# Design review: a minibinder for a Winslowiella DUF1795 protein

The target was a DUF1795 domain-containing protein from Winslowiella.

Target sequence: MEYHIQEGTFSVGEKSWLDNSLNILRNDQDDISIIISRGPIPPDCDFEQAFNQQWSTLREQMGKVKQSAFERVSAGPLRQIRAIEVASEFEHHGQYLFQRQLAVQVPDSAVLLVVTYSSQHAFSEQDLQHWEELKSTLILNATDRTSEP

Starting binder (67 residues): SKARELFEYIMSKPDVEVLLAFFSDDDLYLYLLFDGYVFTFRLTKDRVELLSVSGDDPEYIKYFKDN

The predicted pose of the binder on its target:
């Protein structure tokens, strides 16, 4: 199996591997971070239920989180990707944080992919426009089935 | 460190869920759901610190104190 990273590829052999990567992008000029995480979707849940359960567990741990309603949105350039969006705010040790998250199911898999757009400052109009561009440009590898020989 | 070993162990497991991730200043904070517990880690440039574990499971407390 060939494993792809941003800088290239290498072989990981013939075994099956679960990819639990955490991708972290940070922009110091705008104080924005983008964090991409992966997790399982339980066999008795759809991805919306899985994401809701994660948030339920988080709220129990933190106690005080401001959370928007979950919104069903369509992501990708053709609006072909079903997703859940949520906005949140919380305080952590005297620092205030603002987040937007997009949750999707990886096509044909029981994997929840979550993209978190995070800052210690309230989002500007430019930040929110950047978030909209992120959502509208998303392409998932398994969505392009025409590339299979 | 044992906190780093625990972090790497948890992140290698198929059922880990990242409940929350954010930077506060230059430190990355992660809230990880694993094995029914929520582990809070602080990652600095040089260290992995275990800040808390939900519940009272002594199995994990050994990693907490050997930072």

All structures and binding changes described here were computed, and none was confirmed by measurement.

Round 1. The binder swap p.Leu19Asn, checked in silico, looked like a large downgrade. Leu19, in the binder's first strand, had rested against the target's helical Gln54, Thr57 and Leu58. With asparagine, no reliable bound arrangement emerged, suggesting that this patch needed a nonpolar side chain. The starting design remained the running best.

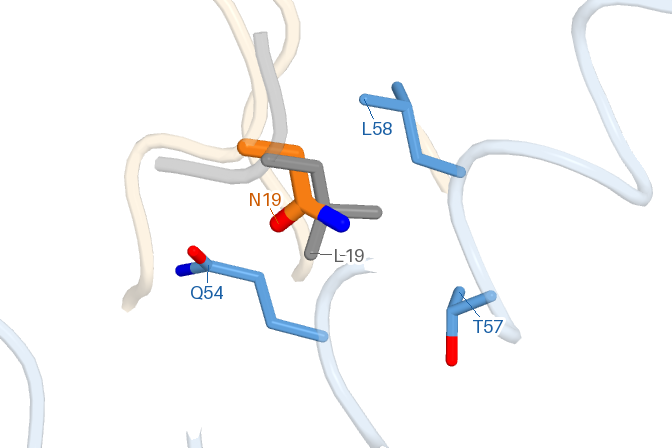
The p.Leu19Asn swap beside target Gln54, Thr57 and Leu58, with the old side chain gray, the new one orange and target residues blue. Each close-up shows one of several predicted models, with close polar atoms joined by dashes; the text goes by what most predictions agree on, which may be fewer bonds.

Round 2. Relative to the running best, p.Lys13His was likely detrimental to binding. Lysine and histidine at this binder loop position both made a backbone hydrogen bond to target Asn20, so the contacts did not explain the loss. Lys13 stayed.

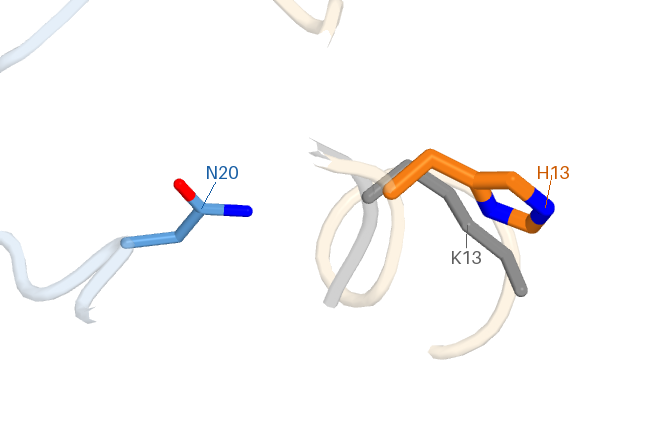
The p.Lys13His swap near target Asn20.

Round 3. The binder bearing p.Arg47Gly was predicted to engage the target more tightly and became the running best. Neither residue at this fourth-strand position touched the target consistently. Elsewhere, binder Ser24 and Asp25 gained hydrogen bonds to target Gln95, while binder Pro14 lost contact with target Leu18. The benefit was presumably indirect, perhaps a shift in how the binder sat.

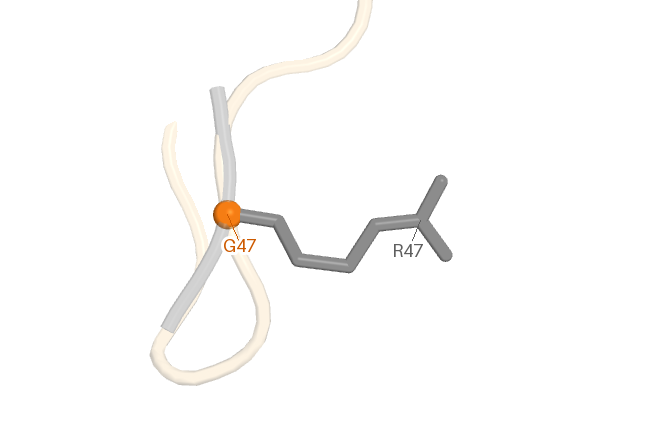
The p.Arg47Gly swap, with no target residue close enough to draw.

Round 4. Once p.Phe23Ile + p.Leu33Asn was introduced, the modelled interaction strengthened, and both swaps were carried forward. In the first strand, Phe23 had lain against target Ile24, Arg26 and Ser33, whereas isoleucine kept only Ser33. In the second strand, the new Asn33 grazed target Thr57, where leucine had made no lasting contact.

Binder Leu28 gained contact with target Ile24, possibly using room vacated by the ring. Hydrogen bonds were lost from binder Glu17 to target Gln54 and from the binder's Asp25 backbone to target Arg26 and Gln120. Neither swap could be credited alone.

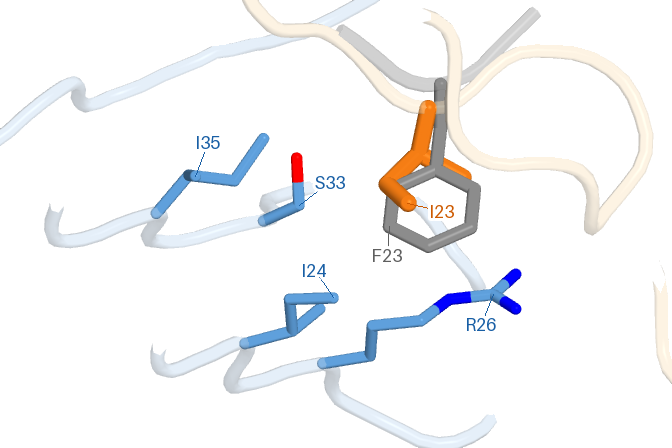
The p.Phe23Ile swap among target Ile24, Arg26, Ser33 and Ile35.

Round 5. The takeaway for p.Asp26Leu was that predicted binding deteriorated. Asp26, in a binder loop, had formed a salt bridge with target Arg26, which leucine only brushed. Losing the charge pairing was the probable cost, and Asp26 stayed.

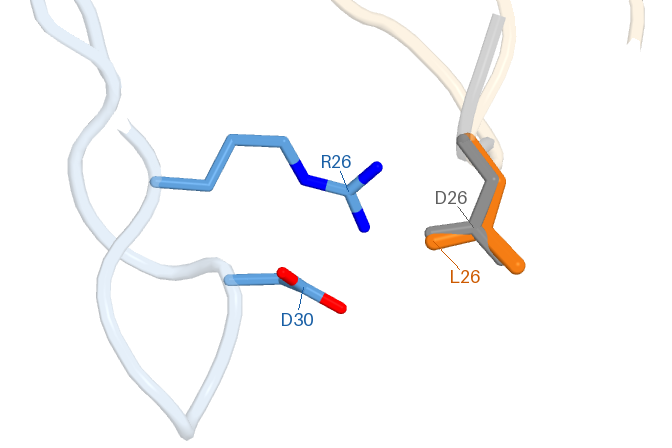
The p.Asp26Leu swap near target Arg26 and Asp30.

Round 6. Checked in silico, p.Leu28Phe looked like a wash. The ring kept this second-strand residue's contact with target Ile24 and also reached target Ile35. The hydrophobic patch apparently accepted extra bulk without rewarding it, and Leu28 was retained.

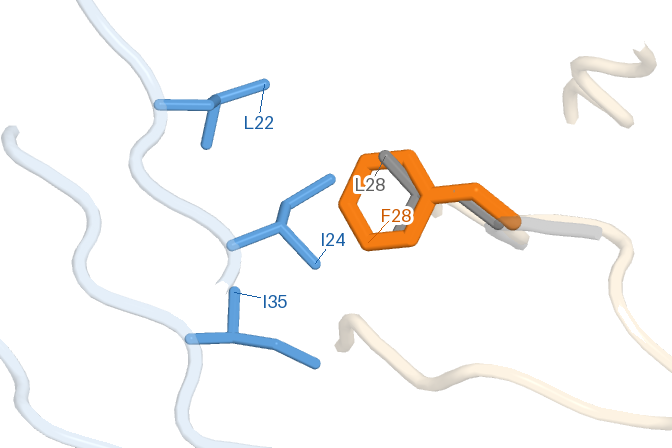
The p.Leu28Phe swap beside target Leu22, Ile24 and Ile35.

Round 7. Against the running best, p.Lys13Asp + p.Glu17Gln was likely neutral for binding. Asp13 preserved the backbone hydrogen bond to target Asn20, which needs no particular side-chain charge. In the first strand, Gln17 kept glutamate's contact with target Gln54 but lost that with target Pro40. Neither swap was adopted.

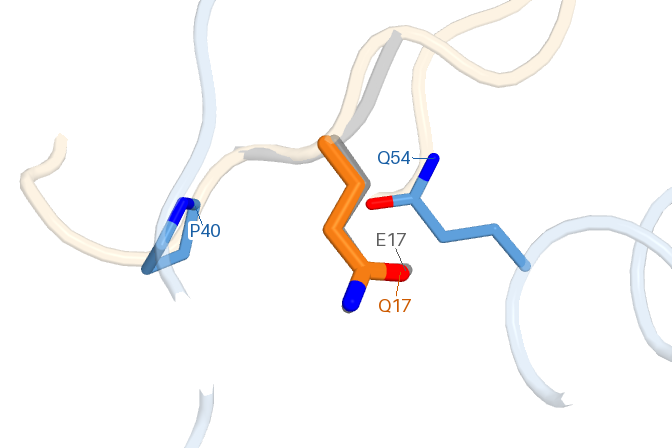
The p.Glu17Gln swap, made alongside p.Lys13Asp, near target Pro40 and Gln54.

Round 8. The binder bearing p.Glu17Gln alone was predicted to engage the target about as tightly as the running best did. Glutamine lay against target Pro40 and Gln54 just as the similarly shaped glutamate had, suggesting that the charge mattered little. Glu17 stayed.

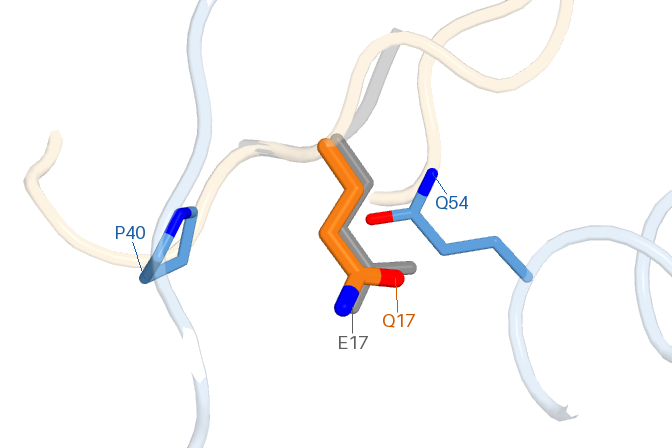
The p.Glu17Gln swap beside target Pro40 and Gln54.

Round 9. With p.Glu17Gln + p.Ile23Ala introduced, the modelled interaction weakened sharply, and the pair was dropped. Binder Glu17 had touched target Pro40 and Gln54, and binder Ile23 target Ser33, but the variant could not be placed on the target with confidence. Since p.Glu17Gln alone had been neutral, alanine was the likely cause, perhaps too small to fill the space.

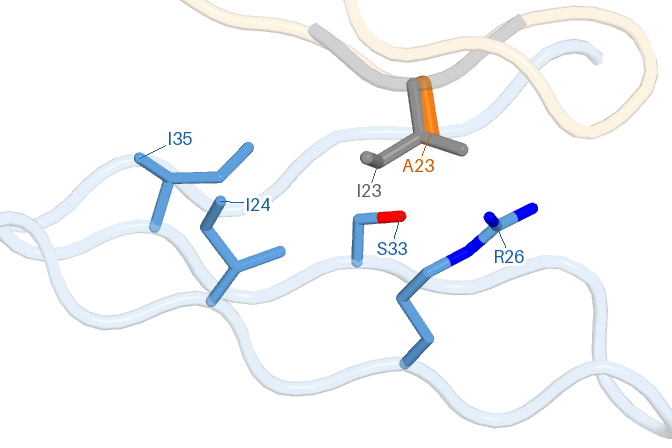
The p.Ile23Ala swap among target Ile24, Arg26, Ser33 and Ile35.

Round 10. For p.Ser24Leu, the takeaway was improved predicted binding and a new running best. Ser24, at the end of the binder's first strand, had hydrogen-bonded to target Gln95. Leucine instead nestled among target His92, Gln95, Leu97 and Gln120. Covering this surface, which includes the nonpolar portions of polar side chains, seemed to be worth more than the hydrogen bond.

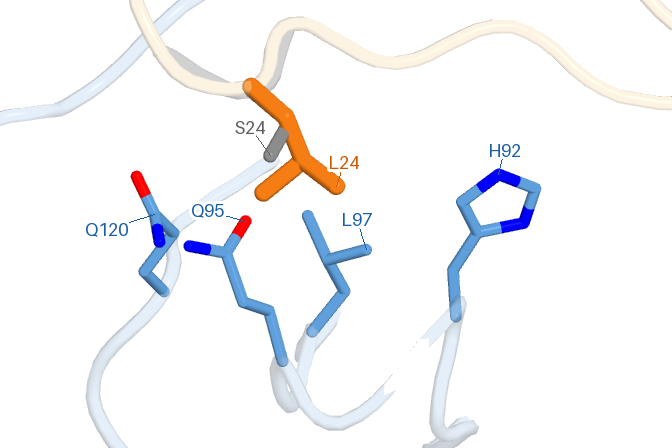
The p.Ser24Leu swap among target His92, Gln95, Leu97 and Gln120.

Round 11. Checked in silico, p.Val16Ile + p.Leu20Glu looked like a major downgrade and was set aside. Binder loop residue 16 skimmed target Asn20, Gly39 and Pro40 either way. First-strand Leu20 had sat against target Leu58, Met62 and Phe90; glutamate lost Met62 and hydrogen-bonded to target Gln99, while the binder's Ala21 backbone lost its own bond to that residue.

Binder Val18 gained contact with target Leu22, and binder Pro14 lost contact with target Leu18. Burying a charge in a hydrophobic pocket was the plausible problem, although the swaps were not separated.

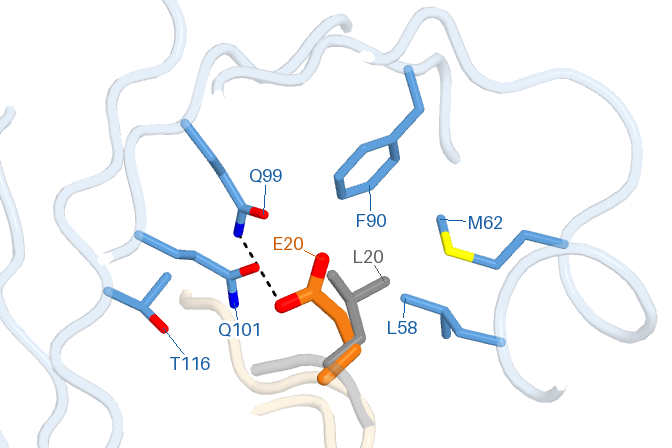
The p.Leu20Glu swap among target Leu58, Met62, Phe90 and Gln99.

Round 12. Relative to the running best, p.Leu20Asn + p.Leu24Tyr was likely detrimental to binding and was not kept. Binder Asn20 retained target Leu58 but lost Met62 and Phe90. Like glutamate, it bonded to target Gln99 while the binder's Ala21 backbone bond disappeared.

Binder Tyr24 lost target His92, kept Gln95, Leu97 and Gln120, and hydrogen-bonded to Gln95. Binder Asp25 also gained hydrogen bonds to target Gln120. The new polar contacts apparently could not replace hydrophobic packing, though either swap might have contributed.

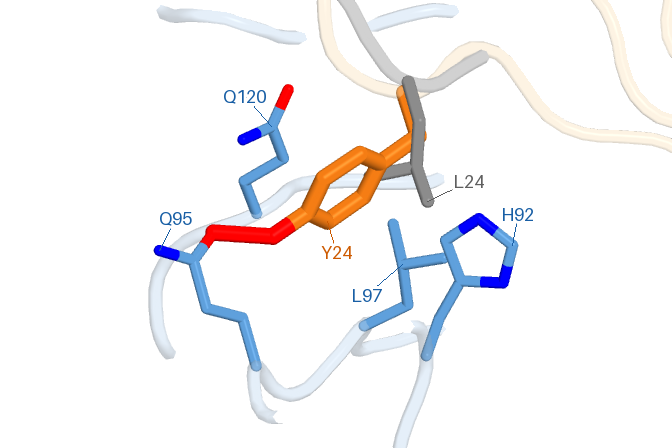
The p.Leu24Tyr swap among target His92, Gln95, Leu97 and Gln120.

Round 13. The binder bearing p.Val18Phe + p.Asp26Glu was predicted to engage the target far less tightly and was discarded. First-strand Phe18 added target Leu22 to valine's contact with target Ser37, and Glu26 kept the salt bridge to target Arg26. However, binder Pro14 lost target Leu18, and binder Leu24 lost target Leu97. Either larger side chain might have displaced the binder, but the contacts did not clearly account for so large a drop.

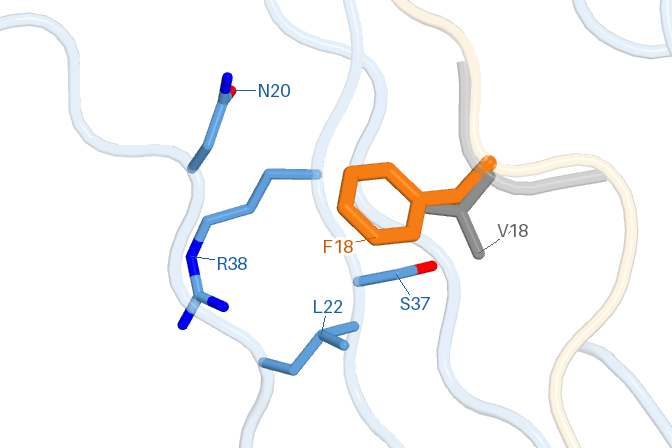
The p.Val18Phe swap near target Asn20, Leu22, Ser37 and Arg38.

Round 14. Once p.Leu43Ile + p.Leu51Glu was introduced, the modelled interaction strengthened, and the pair entered the running best. Neither third-strand Leu43 nor fourth-strand Leu51 had made lasting target contact. Ile43 made none either, but Glu51 hydrogen-bonded to target His92, while binder Leu24 lost target Leu97. A carboxylate suits a histidine partner, so that bond may have helped, though neither swap was tried alone.

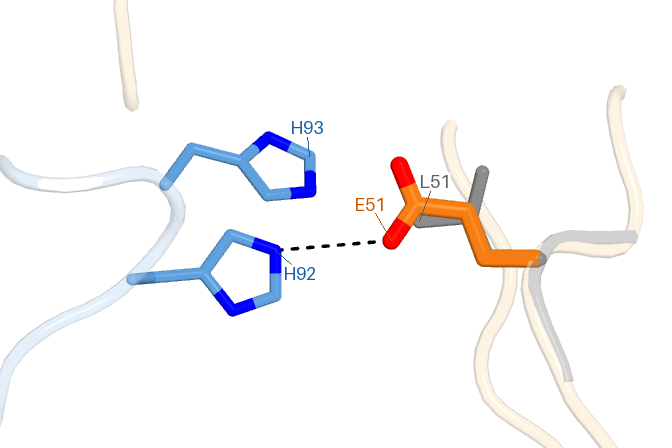
The p.Leu51Glu swap near target His92 and His93.

Round 15. The takeaway for p.Glu17Gln on this updated binder was that predicted binding held steady. Both side chains touched target Pro40 and Gln54, again suggesting indifference to the charge. Glu17 was retained.

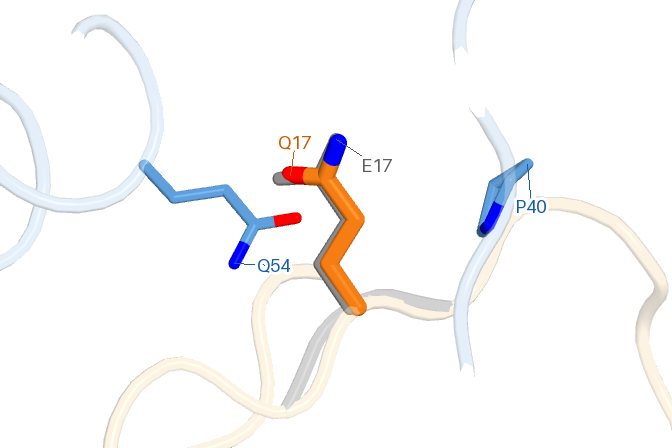
The p.Glu17Gln swap next to target Pro40 and Gln54.

Round 16. Checked in silico, p.Phe22Tyr looked like a downgrade, so first-strand Phe22 stayed. Tyrosine kept the contacts with target Phe90, His92 and Leu97 and added a hydrogen bond to His92. Meanwhile, binder Tyr31 lost its packing against that histidine and binder Glu51 lost its hydrogen bond to it. The added hydroxyl seemed to disturb an already well-served residue.

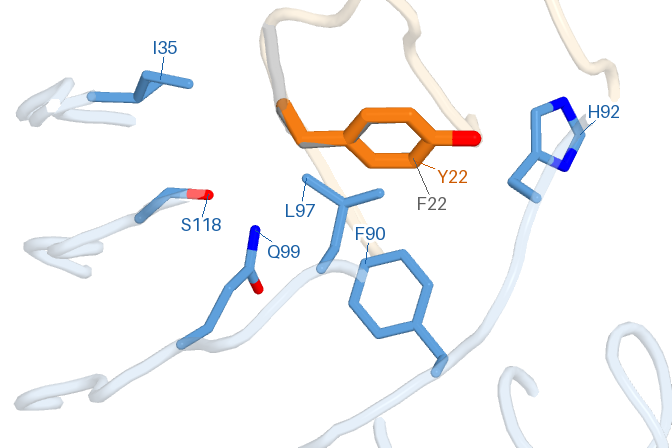
The p.Phe22Tyr swap among target Phe90, His92, Leu97 and Gln99.

Round 17. Relative to the running best, p.Asn33Thr + p.Val38Tyr was likely detrimental to binding and was not adopted. Binder Thr33 grazed target Thr57 as asparagine had, and third-strand Tyr38 met target Gln61 as valine had. The unchanged contacts left the loss unexplained.

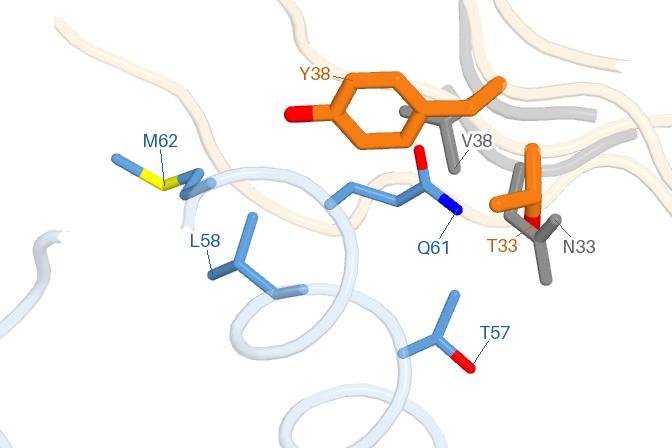
The p.Val38Tyr and p.Asn33Thr swaps near target Thr57, Leu58, Gln61 and Met62.

The best design overall came from round 14 and carried p.Phe23Ile + p.Ser24Leu + p.Leu33Asn + p.Leu43Ile + p.Arg47Gly + p.Leu51Glu. It was predicted to bind far better than the starting design, with a confidently modelled interface.

Final binder: SKARELFEYIMSKPDVEVLLAFILDDDLYLYLNFDGYVFTFRITKDGVELESVSGDDPEYIKYFKDN

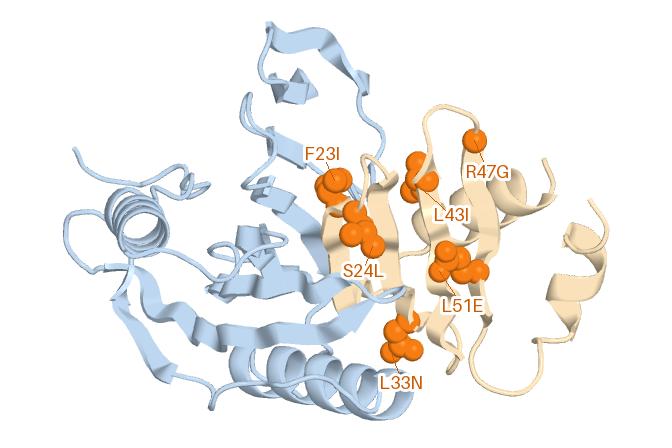
The final complex, with the target pale blue, the binder pale orange and side chains that differ from the start as orange spheres.

The predictions favored a largely hydrophobic first strand as the center of the binder's interface. Leu19 lay against the target's helical Gln54, Thr57 and Leu58, Leu20 against target Leu58, Met62 and Phe90, and Phe22 against target Phe90, His92 and Leu97. Binder position 23 seemed to need more bulk than alanine, with isoleucine finally resting on target Ile24. Position 24 did better with leucine than serine beside target His92, Gln95 and Gln120.

Around that center, the favored design kept an acidic residue at binder position 26 facing target Arg26, and hydrogen bonds from binder Tyr31 and Glu51 to target His92. Backbone bonds ran from binder Met11 and Lys13 to target Asn20, and from binder Ala21 to target Gln99. Glycine was favored over arginine at binder position 47, away from the interface, while Gln17 and Phe28 were tolerated without gain.

The predictions argued against polar residues at binder position 19, a hydroxyl on Phe22, histidine at 13 and leucine at 26. On the weaker evidence of paired swaps, they also discouraged polar residues at 20 and large rings at 18 or 38. New hydrogen bonds did not improve predicted binding when they came at the expense of existing hydrophobic packing.